The target was UDP-N-acetylglucosamine acyltransferase from Microbacteriaceae.

Target sequence: MELAGRGVTIGNRNVIREYAQIHQGWKSTTAVGDDAFIMNQVYVAHDCTLGDGVTLASSVLLAGHVTVGTNANLGLGTSVHQGRYIGASAMVGMSSVVTRDIPPFAKAYGSPARVVGANVVGMRRGGIVEEAVVALSALYESDDGPEALSGFSQTDGISEAVIAWQERHGPVESTIG

Starting minibinder sequence: MSVTVDVDENDKTLTVDITPTFDYEGKSEKEQMDANFAAMDIIFDIMDAARVAHGGRTLKVSV

In silico complex, binder last:
């Protein structure tokens, strides 16, 4: 059986630097939205989806089937395991290894990366109301941490990102990436 | 941290080169993490500012 590639789509106003590689998808199109930064020597493997406004700093490596949500920021040299989901406006520290899904508006760090708080700077810069900033910060600081986001009530300013996370990680979902 | 900005009028190019400096010597794990995120905030702010300021020029940003 011959496998036909599904191609690549790349939106507008992206900055894509030298030696970045973006591989076509096998089961779906590898997709890059608008207004992204894809810096030097970034590797985007097959079947990845990058939302609008994402930043992949130099030498970020995405394995196959990775989803990076709108406005997420991945620091220099970070690698992401196959199939992982990086939520909207998440910030992943430099030189991290992402082995589990990162919820929206989280800060994650380390090898393996763990959620260490909320991306408060990013939320405020994005105009997220203070009530939502406080709620997510409190959630990410709790002992239940990002695992509890599945039951988190929607708050104005973050609804779309939280819904996307909940659709992926519903109450019966047994795996958090 | 240093930032250089170059405008090439012949090629219509804005080049922004960001060189972060890190000193982790003698720092706790938490201090290193905090410095890591602080540097990211600054770097990404500069990158966003360059995109806004490029004025239709070709934008070349490096970190």
């Amino acid at each position: 059986m011959e496998l036909a590639g599904r191609g690549v789509t790349i939106g507008n106003r992206n900055v894509i630097r030298e030696y970045a590689q973006i591989h076509q998808g096998w089961k779906s199109t590898t997709a890059v939205g608008d207004d992204a930064f894809i810096m030097n020597q970034v590797y985007v493997a097959h079947d990845c989806t990058l939302g609008d406004g994402v930043t992949l700093a130099s030498s970020v490596l995405l394995a196959g089937h990775v989803t990076v949500g709108t406005n997420a920021n991945l620091g220099l040299g970070t690698s992401v395991h196959q199939g992982r989901y990086i939520g909207a406006s998440a910030m992943v520290g430099m030189s991290s290894v992402v082995t589990r899904d990162i919820p929206p508006f989280a800060k994650a760090y380390g090898s393996p990366a763990r959620v260490v708080g909320a991306n408060v700077v990013g939320m405020r810069r994005g105009g997220i109301v203070e009530e939502a900033v406080v709620a997510l910060s409190a959630l990410y600081e709790s002992d239940d941490g990002p695992e509890a986001l599945s039951g988190f009530s929607q708050t104005d300013g973050i609804s779309e990102a939280v819904i996307a996370w909940q659709e992926r990680h519903g109450p019966v979902e047994s795996t958090i990436g | 941290m240093s930032v250089t900005v170059d405008v090439d009028e012949n090629d219509k190019t804005l080049t922004v080169d960001i060189t972060p400096t890190f000193d982790y010597e003698g720092k706790s794990e938490k201090e290193q993490m905090d410095a890591n995120f602080a540097a990211m905030d600054i770097i990404f702010d500069i990158m966003d500012a360059a995109r806004v300021a490029h004025g239709g020029r070709t934008l070349k940003v490096s970190v």

All structures and binding changes described here were predicted by computer, not measured in the lab.

The first trial was F37L+V61W. Binder Phe37 lay against target Met91, Gly93, Lys107, Tyr109 and Val116, while binder Val61 touched target Met39 and hydrogen-bonded through its backbone to target Arg17. Under this pair, predicted affinity moved downward. No reliable complex emerged, so neither mutation could be singled out.

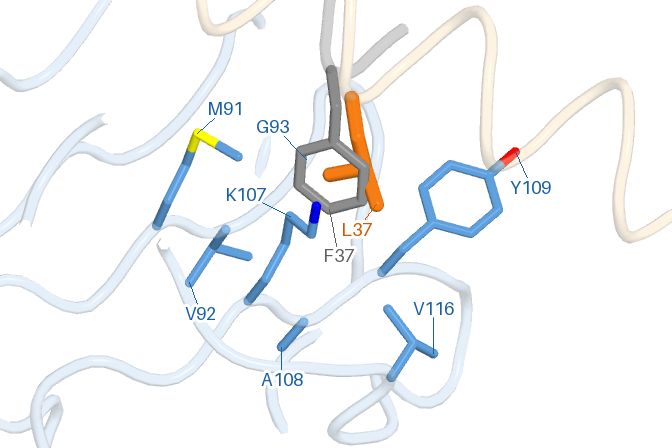
F37L near target Met91, Lys107 and Tyr109, with the old side chain gray, the new one orange and target residues blue. The close-ups each come from a single predicted structure, whose polar contacts are dashed; the text goes by what most predictions agree on, which may be fewer bonds.

In M40T+D41V, binder Met40 had rested on target Gly75 and the stretch from Met91 to Met94, and binder Asp41 on target Val121. Predicted binding dropped sharply, and the binder's placement became uncertain. Two short, β-branched residues may have suited the helix poorly, and threonine lacks methionine's reach.

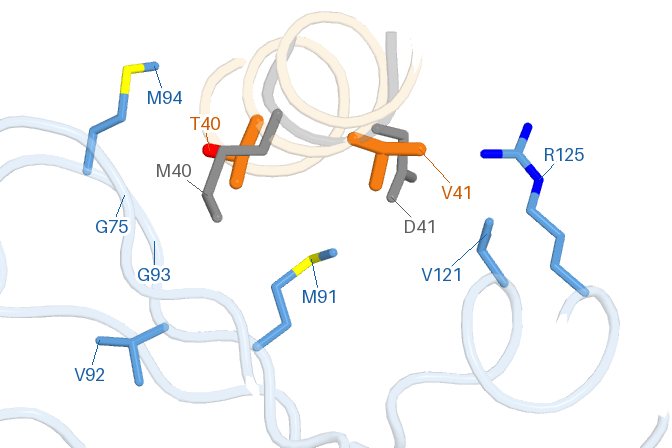
M40T+D41V near target Gly75, Met91, Met94 and Val121.

Next, N36Q+M47D was examined. Binder Asn36 touched target Gly93, Met94 and Tyr109 and hydrogen-bonded to the Met94 backbone; binder Met47 covered target Phe37, Met39 and Thr55. Modelled binding was greatly diminished, with no dependable complex. A charge on that largely hydrophobic patch, or an amide overshooting its partner, could have been responsible.

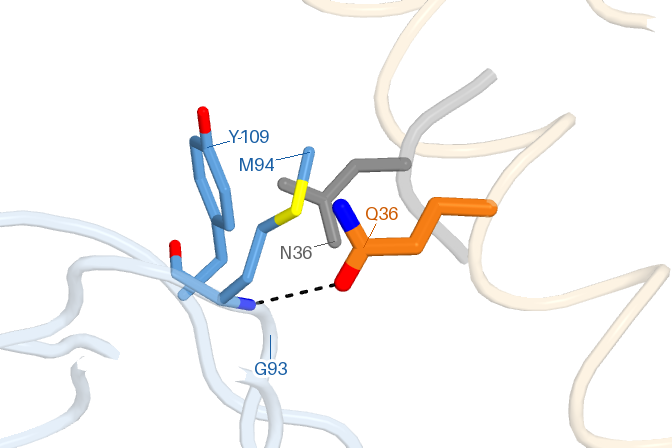
N36Q near target Gly93, Met94 and Tyr109.

F44Q+S62T changed binder Phe44, which sat on target Thr55, Asn73 and Met91, and binder Ser62, which hydrogen-bonded to target Arg17. Predicted affinity moved upward, and this design became the reference, the basis for further mutations. Gln44 hydrogen-bonded to target Thr55 and Asn73 and touched Arg125, while Thr62 kept the Arg17 bond. An amide plausibly suited these polar neighbours better than a phenyl ring, though the mutations were not separated.

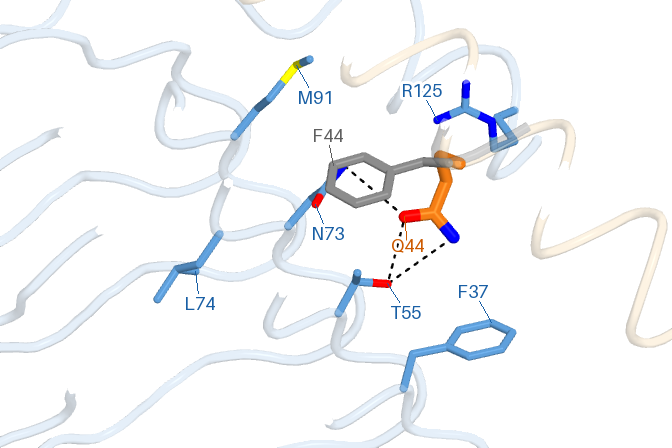
F44Q near target Thr55, Asn73, Met91 and Arg125.

M33L+R51V replaced binder Met33, which touched target Tyr109 and Val116, and binder Arg51, which hydrogen-bonded to the backbone of target Arg13, Asp35 and Ala36 and lay against Asp35 and Phe37. Given these changes, computed binding dropped. Leu33 kept both contacts, but Val51 retained only target Phe37, making the lost hydrogen bonds the likelier cause.

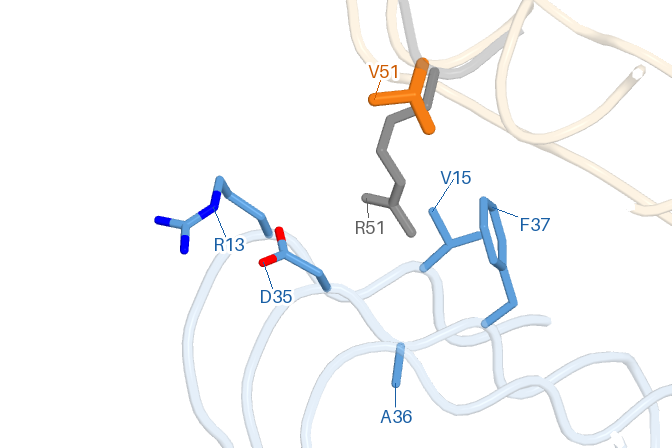
R51V near target Arg13, Asp35, Ala36 and Phe37.

F37I removed the binder ring that spanned target Met91, Gly93, Lys107, Tyr109 and Val116. Predicted binding was diminished. Ile37 reached only target Lys107, and new contacts elsewhere, including a salt bridge from binder Asp41 to that lysine, evidently did not compensate. Isoleucine's β-branch may have fitted this helical site awkwardly.

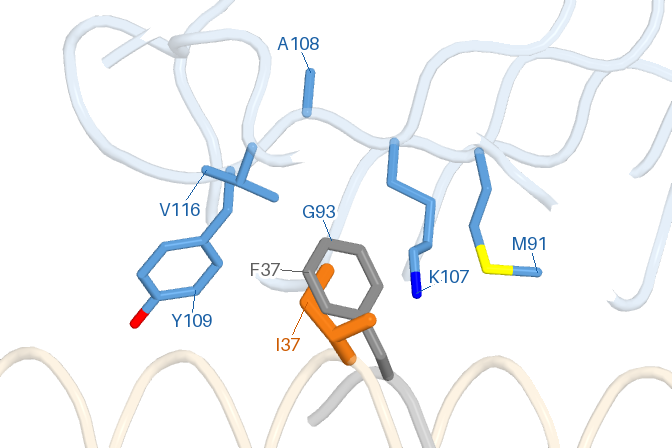
F37I near target Met91, Lys107, Tyr109 and Val116.

N36Y returned to the binder asparagine that touched target Gly93, Met94 and Tyr109 and bonded to the Met94 backbone. Modelled affinity moved downward. Tyr36 lost that bond and the Tyr109 contact, and binder Phe22, Phe37 and Met40 each lost a contact too. The bulky ring probably nudged its neighbours out of place.

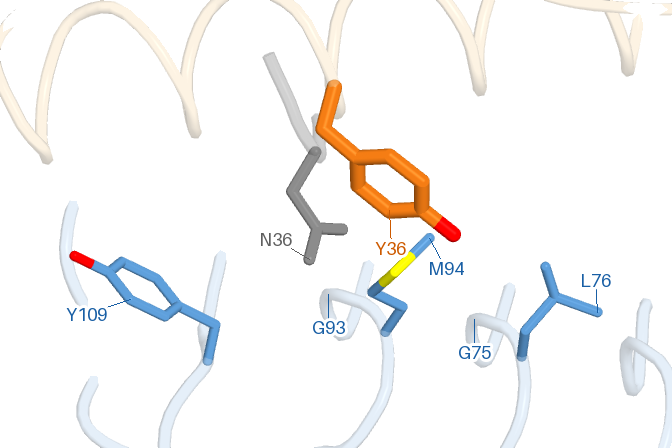
N36Y near target Gly93, Met94 and Tyr109.

F37L alone again replaced the binder ring lying on target Met91, Gly93, Lys107, Tyr109 and Val116. Predicted binding rose, and this became the reference. Leu37 touched only target Lys107, while binder Pro20 gained target Met94 and binder Val63 formed a backbone-to-backbone hydrogen bond with target Ser58. Isoleucine had made the same lone contact, so leucine's advantage may have been its greater ease in a helix. The result also cast suspicion on V61W in the first trial, although the background differed.

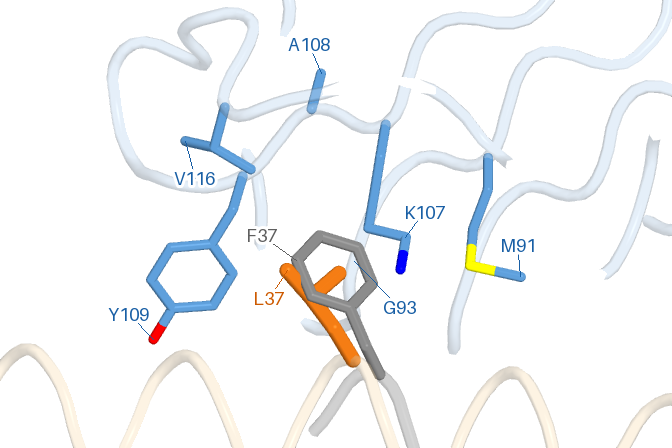
F37L near target Met91, Lys107, Tyr109 and Val116.

N36I+V63W altered binder Asn36, still bonded to the target Met94 backbone, and binder Val63, which touched target Met39 and Ala57 and bonded to Ser58. Computed binding was greatly diminished, leaving no trustworthy arrangement. Isoleucine's side chain cannot hydrogen-bond, and tryptophan may have crowded the terminal site.

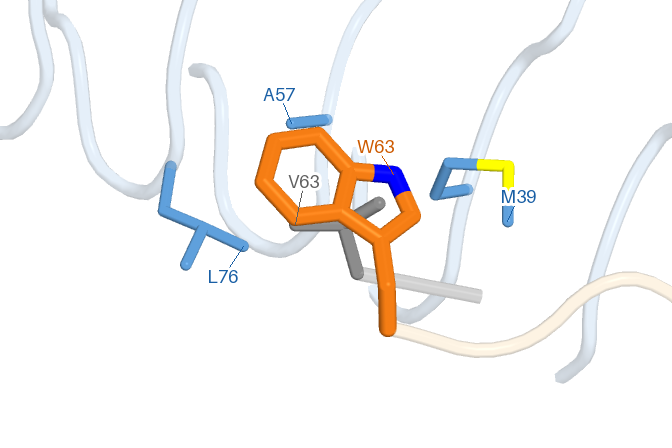
V63W near target Met39, Ala57 and Leu76.

In P20I+L37D, binder Pro20 had touched target Met94, and binder Leu37 target Lys107. Predicted affinity moved steeply downward, and the complex was no longer reliably placed. Despite the nearby lysine, aspartate may have been costly in a largely nonpolar setting, though losing the proline could also have mattered.

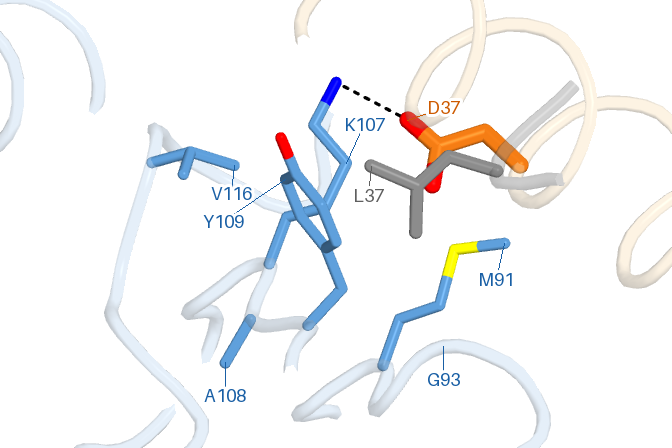
L37D near target Met91, Lys107 and Tyr109.

D41N neutralised binder Asp41, which formed a salt bridge with target Lys107 and touched Val121. Modelled binding dropped. Asn41 touched target Met91 and Val121 and made a backbone hydrogen bond with Arg125, but the Lys107 bridge vanished, as did one between binder Asp48 and target Arg125. Since the shape barely changed, charge was probably what counted.

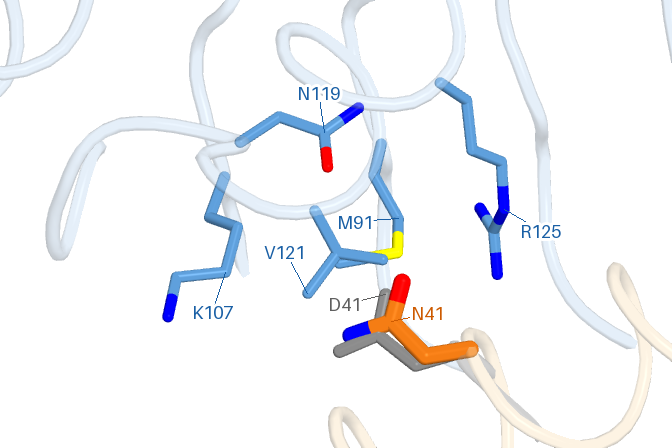
D41N near target Met91, Lys107, Val121 and Arg125.

D41N+L59M removed the same bridge-forming aspartate along with binder Leu59, which rested on target Val15 and Phe37. Predicted binding was greatly diminished. Asn41 behaved as before, and Met59 kept only target Val15. The larger loss than with D41N alone suggested that leucine's branched tip, reaching target Phe37, was valuable.

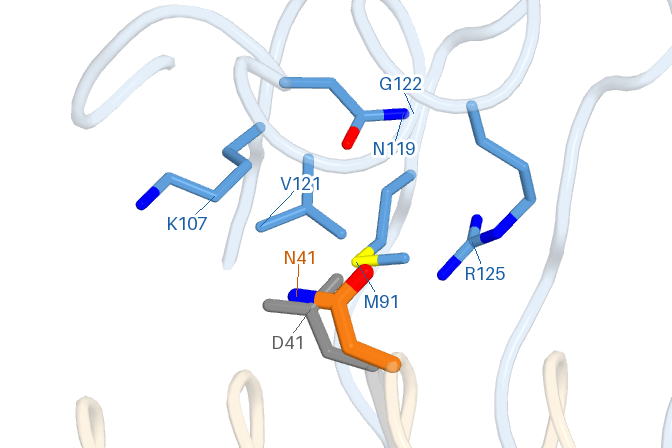
D41N near target Lys107, Val121 and Arg125.

Q44H+T62Q changed binder Gln44, then bonded to target Asn73 and touching Arg125, and binder Thr62, then bonded to target Asn40 and Ser58. Computed affinity moved downward. His44 bonded to target Arg125 instead, binder Asp48 lost its bridge to that arginine, and Gln62 merely touched target Asn40. Both replacements were polar, so geometry was the likely problem.

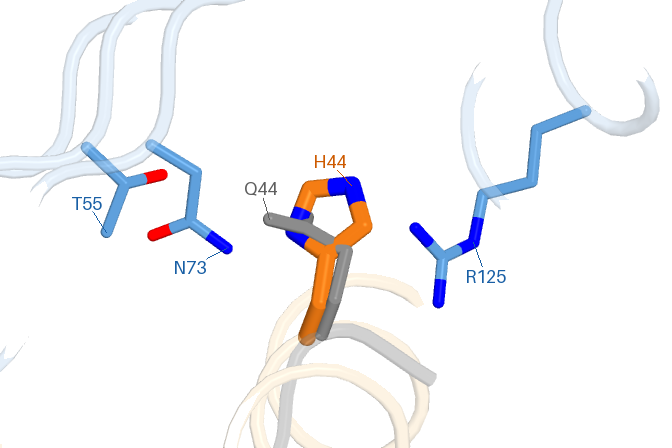
Q44H near target Thr55, Asn73 and Arg125.

A39L enlarged binder Ala39, which only grazed target Met94. Predicted binding dropped. Leu39 settled against that methionine, and binder Met40 and Asp41 gained target Val92 and Met91, respectively. These added contacts left the decline unexplained.

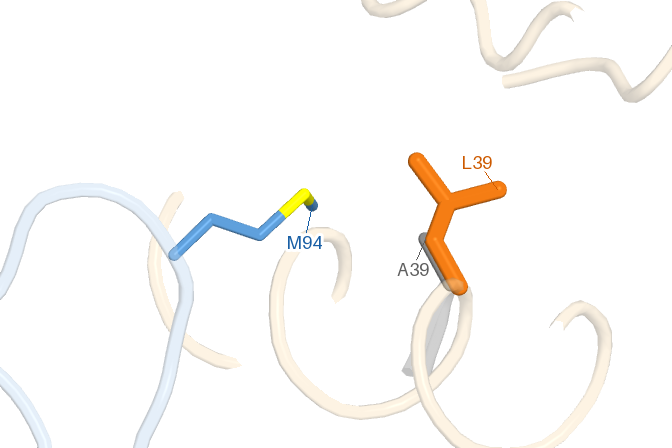
A39L beside target Met94.

M33L+T62Q was then examined, replacing binder Met33, on target Tyr109 and Val116, and binder Thr62, bonded to target Asn40 and Ser58. Modelled binding was greatly diminished. Leu33 again preserved its contacts, but Gln62 made neither bond, binder Leu59 lost target Phe37, and binder Val63 lost its backbone pairing with target Ser58. The longer glutamine probably unsettled the end of the strand, though neither mutation was tested alone.

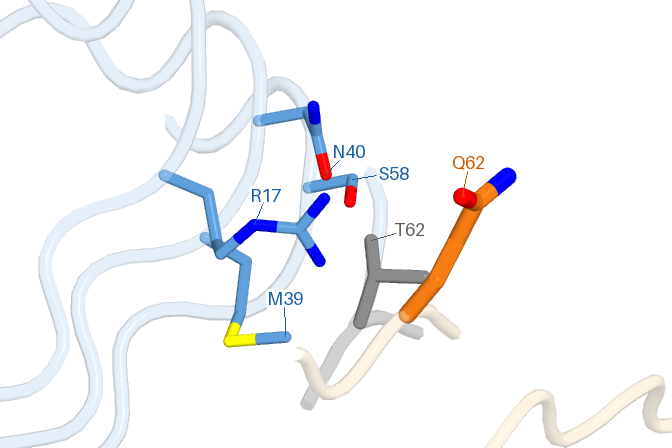
T62Q near target Arg17, Met39, Asn40 and Ser58.

N36G+Q44W removed two binder amides: Asn36, bonded to the target Met94 backbone, and Gln44, bonded to target Asn73. Predicted affinity moved far downward, with no credible complex. Glycine may have loosened the helix, while tryptophan brought a large ring back to a polar site.

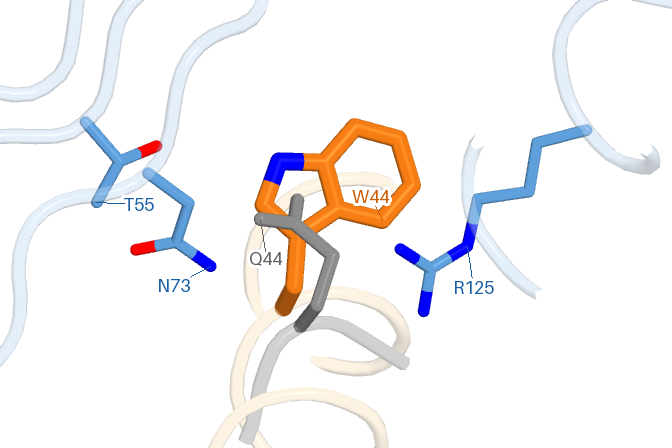
Q44W near target Thr55, Asn73 and Arg125.

K12E+Q32R changed binder Lys12, in a loop, and binder Gln32, in the helix, neither of which consistently touched the target. Computed binding rose, and this became the reference. Glu12 likewise made no lasting contact, Arg32 only brushed target Tyr109, and binder Val63 lost its backbone pairing with target Ser58. The contacts offered no explanation for the gain.

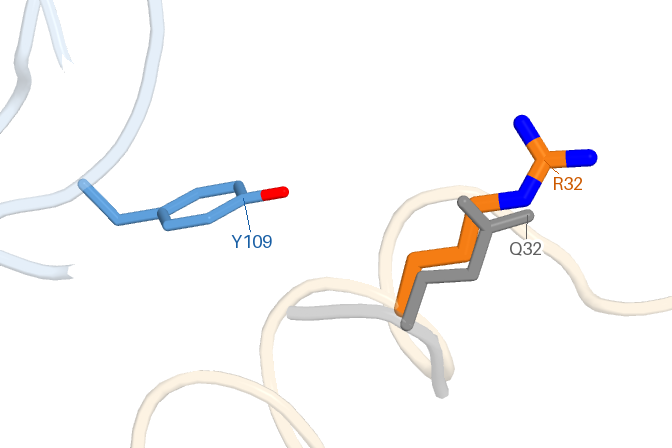
Q32R beside target Tyr109.

Y24F+D41N changed binder Tyr24, a loop residue without a stable target contact, and binder Asp41, bridged to target Lys107 and touching Val121. Predicted binding was diminished. Phe24 also made no stable contact, Asn41 touched target Met91 and Val121 without the bridge, and binder Thr62 lost its bond to target Ser58. As with D41N alone, the missing charge was the likely cause.

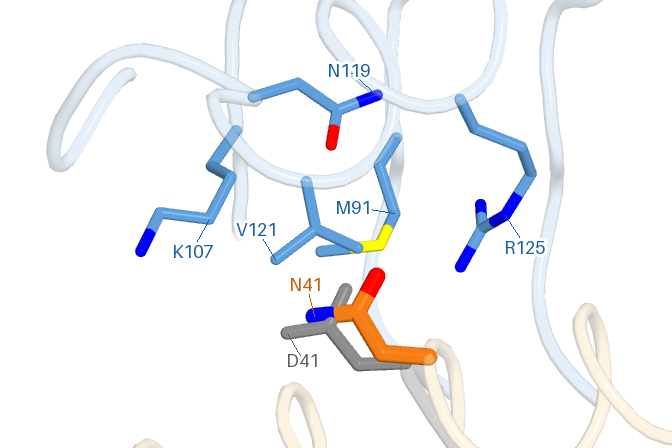
D41N near target Met91, Lys107 and Val121.

The best design overall carried K12E+Q32R+F37L+F44Q+S62T. It had a confidently modelled interface and was predicted to bind far better than the start.

Final sequence: MSVTVDVDENDETLTVDITPTFDYEGKSEKERMDANLAAMDIIQDIMDAARVAHGGRTLKVTV

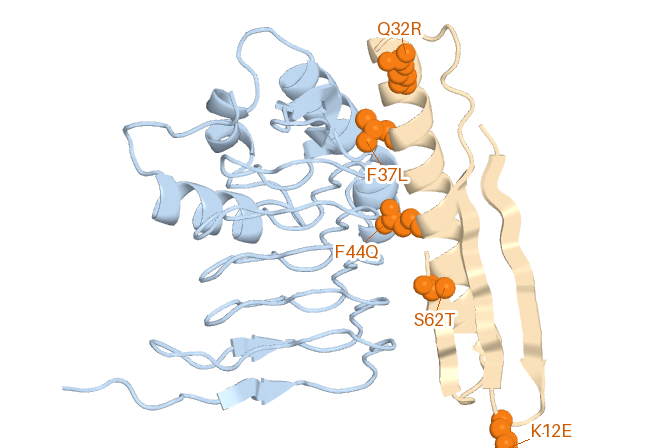
The whole final complex, with the target pale blue, the binder pale orange and side chains differing from the start as orange spheres.

The predictions favored a binder helix with a small amide at position 36 bonding to the target Met94 backbone, and long nonpolar side chains at 33, 40 and 47. Binder Met33 covered target Tyr109 and Val116, Met40 the surface around target Gly75 and Met91 to Met94, and Met47 target Phe37, Met39 and Thr55. Charges completed the helix face: binder Asp41 and Asp48 paired with target Lys107 and Arg125, and binder Arg51 bonded to the backbone of target Arg13 and Asp35. Leucine was preferred at binder position 37, despite making little contact, and glutamine at 44, which ended up against target Arg125.

Along the binder's last strand, the predictions favored compact residues: Leu59 on target Val15 and Phe37, Val61 with its backbone bonded to target Arg17, Thr62 bonded to target Asn40 and Ser58, and Val63 on target Met39.

Among binder changes, they disfavored tyrosine at 36, isoleucine at 37, leucine at 39, a neutral amide at 41 and, alongside that amide, methionine at 59. Less certainly, because these came only in pairs, they argued against tryptophan at 44, 61 or 63, aspartate at 37 or 47, shortening 40 or 51, and glutamine at 62.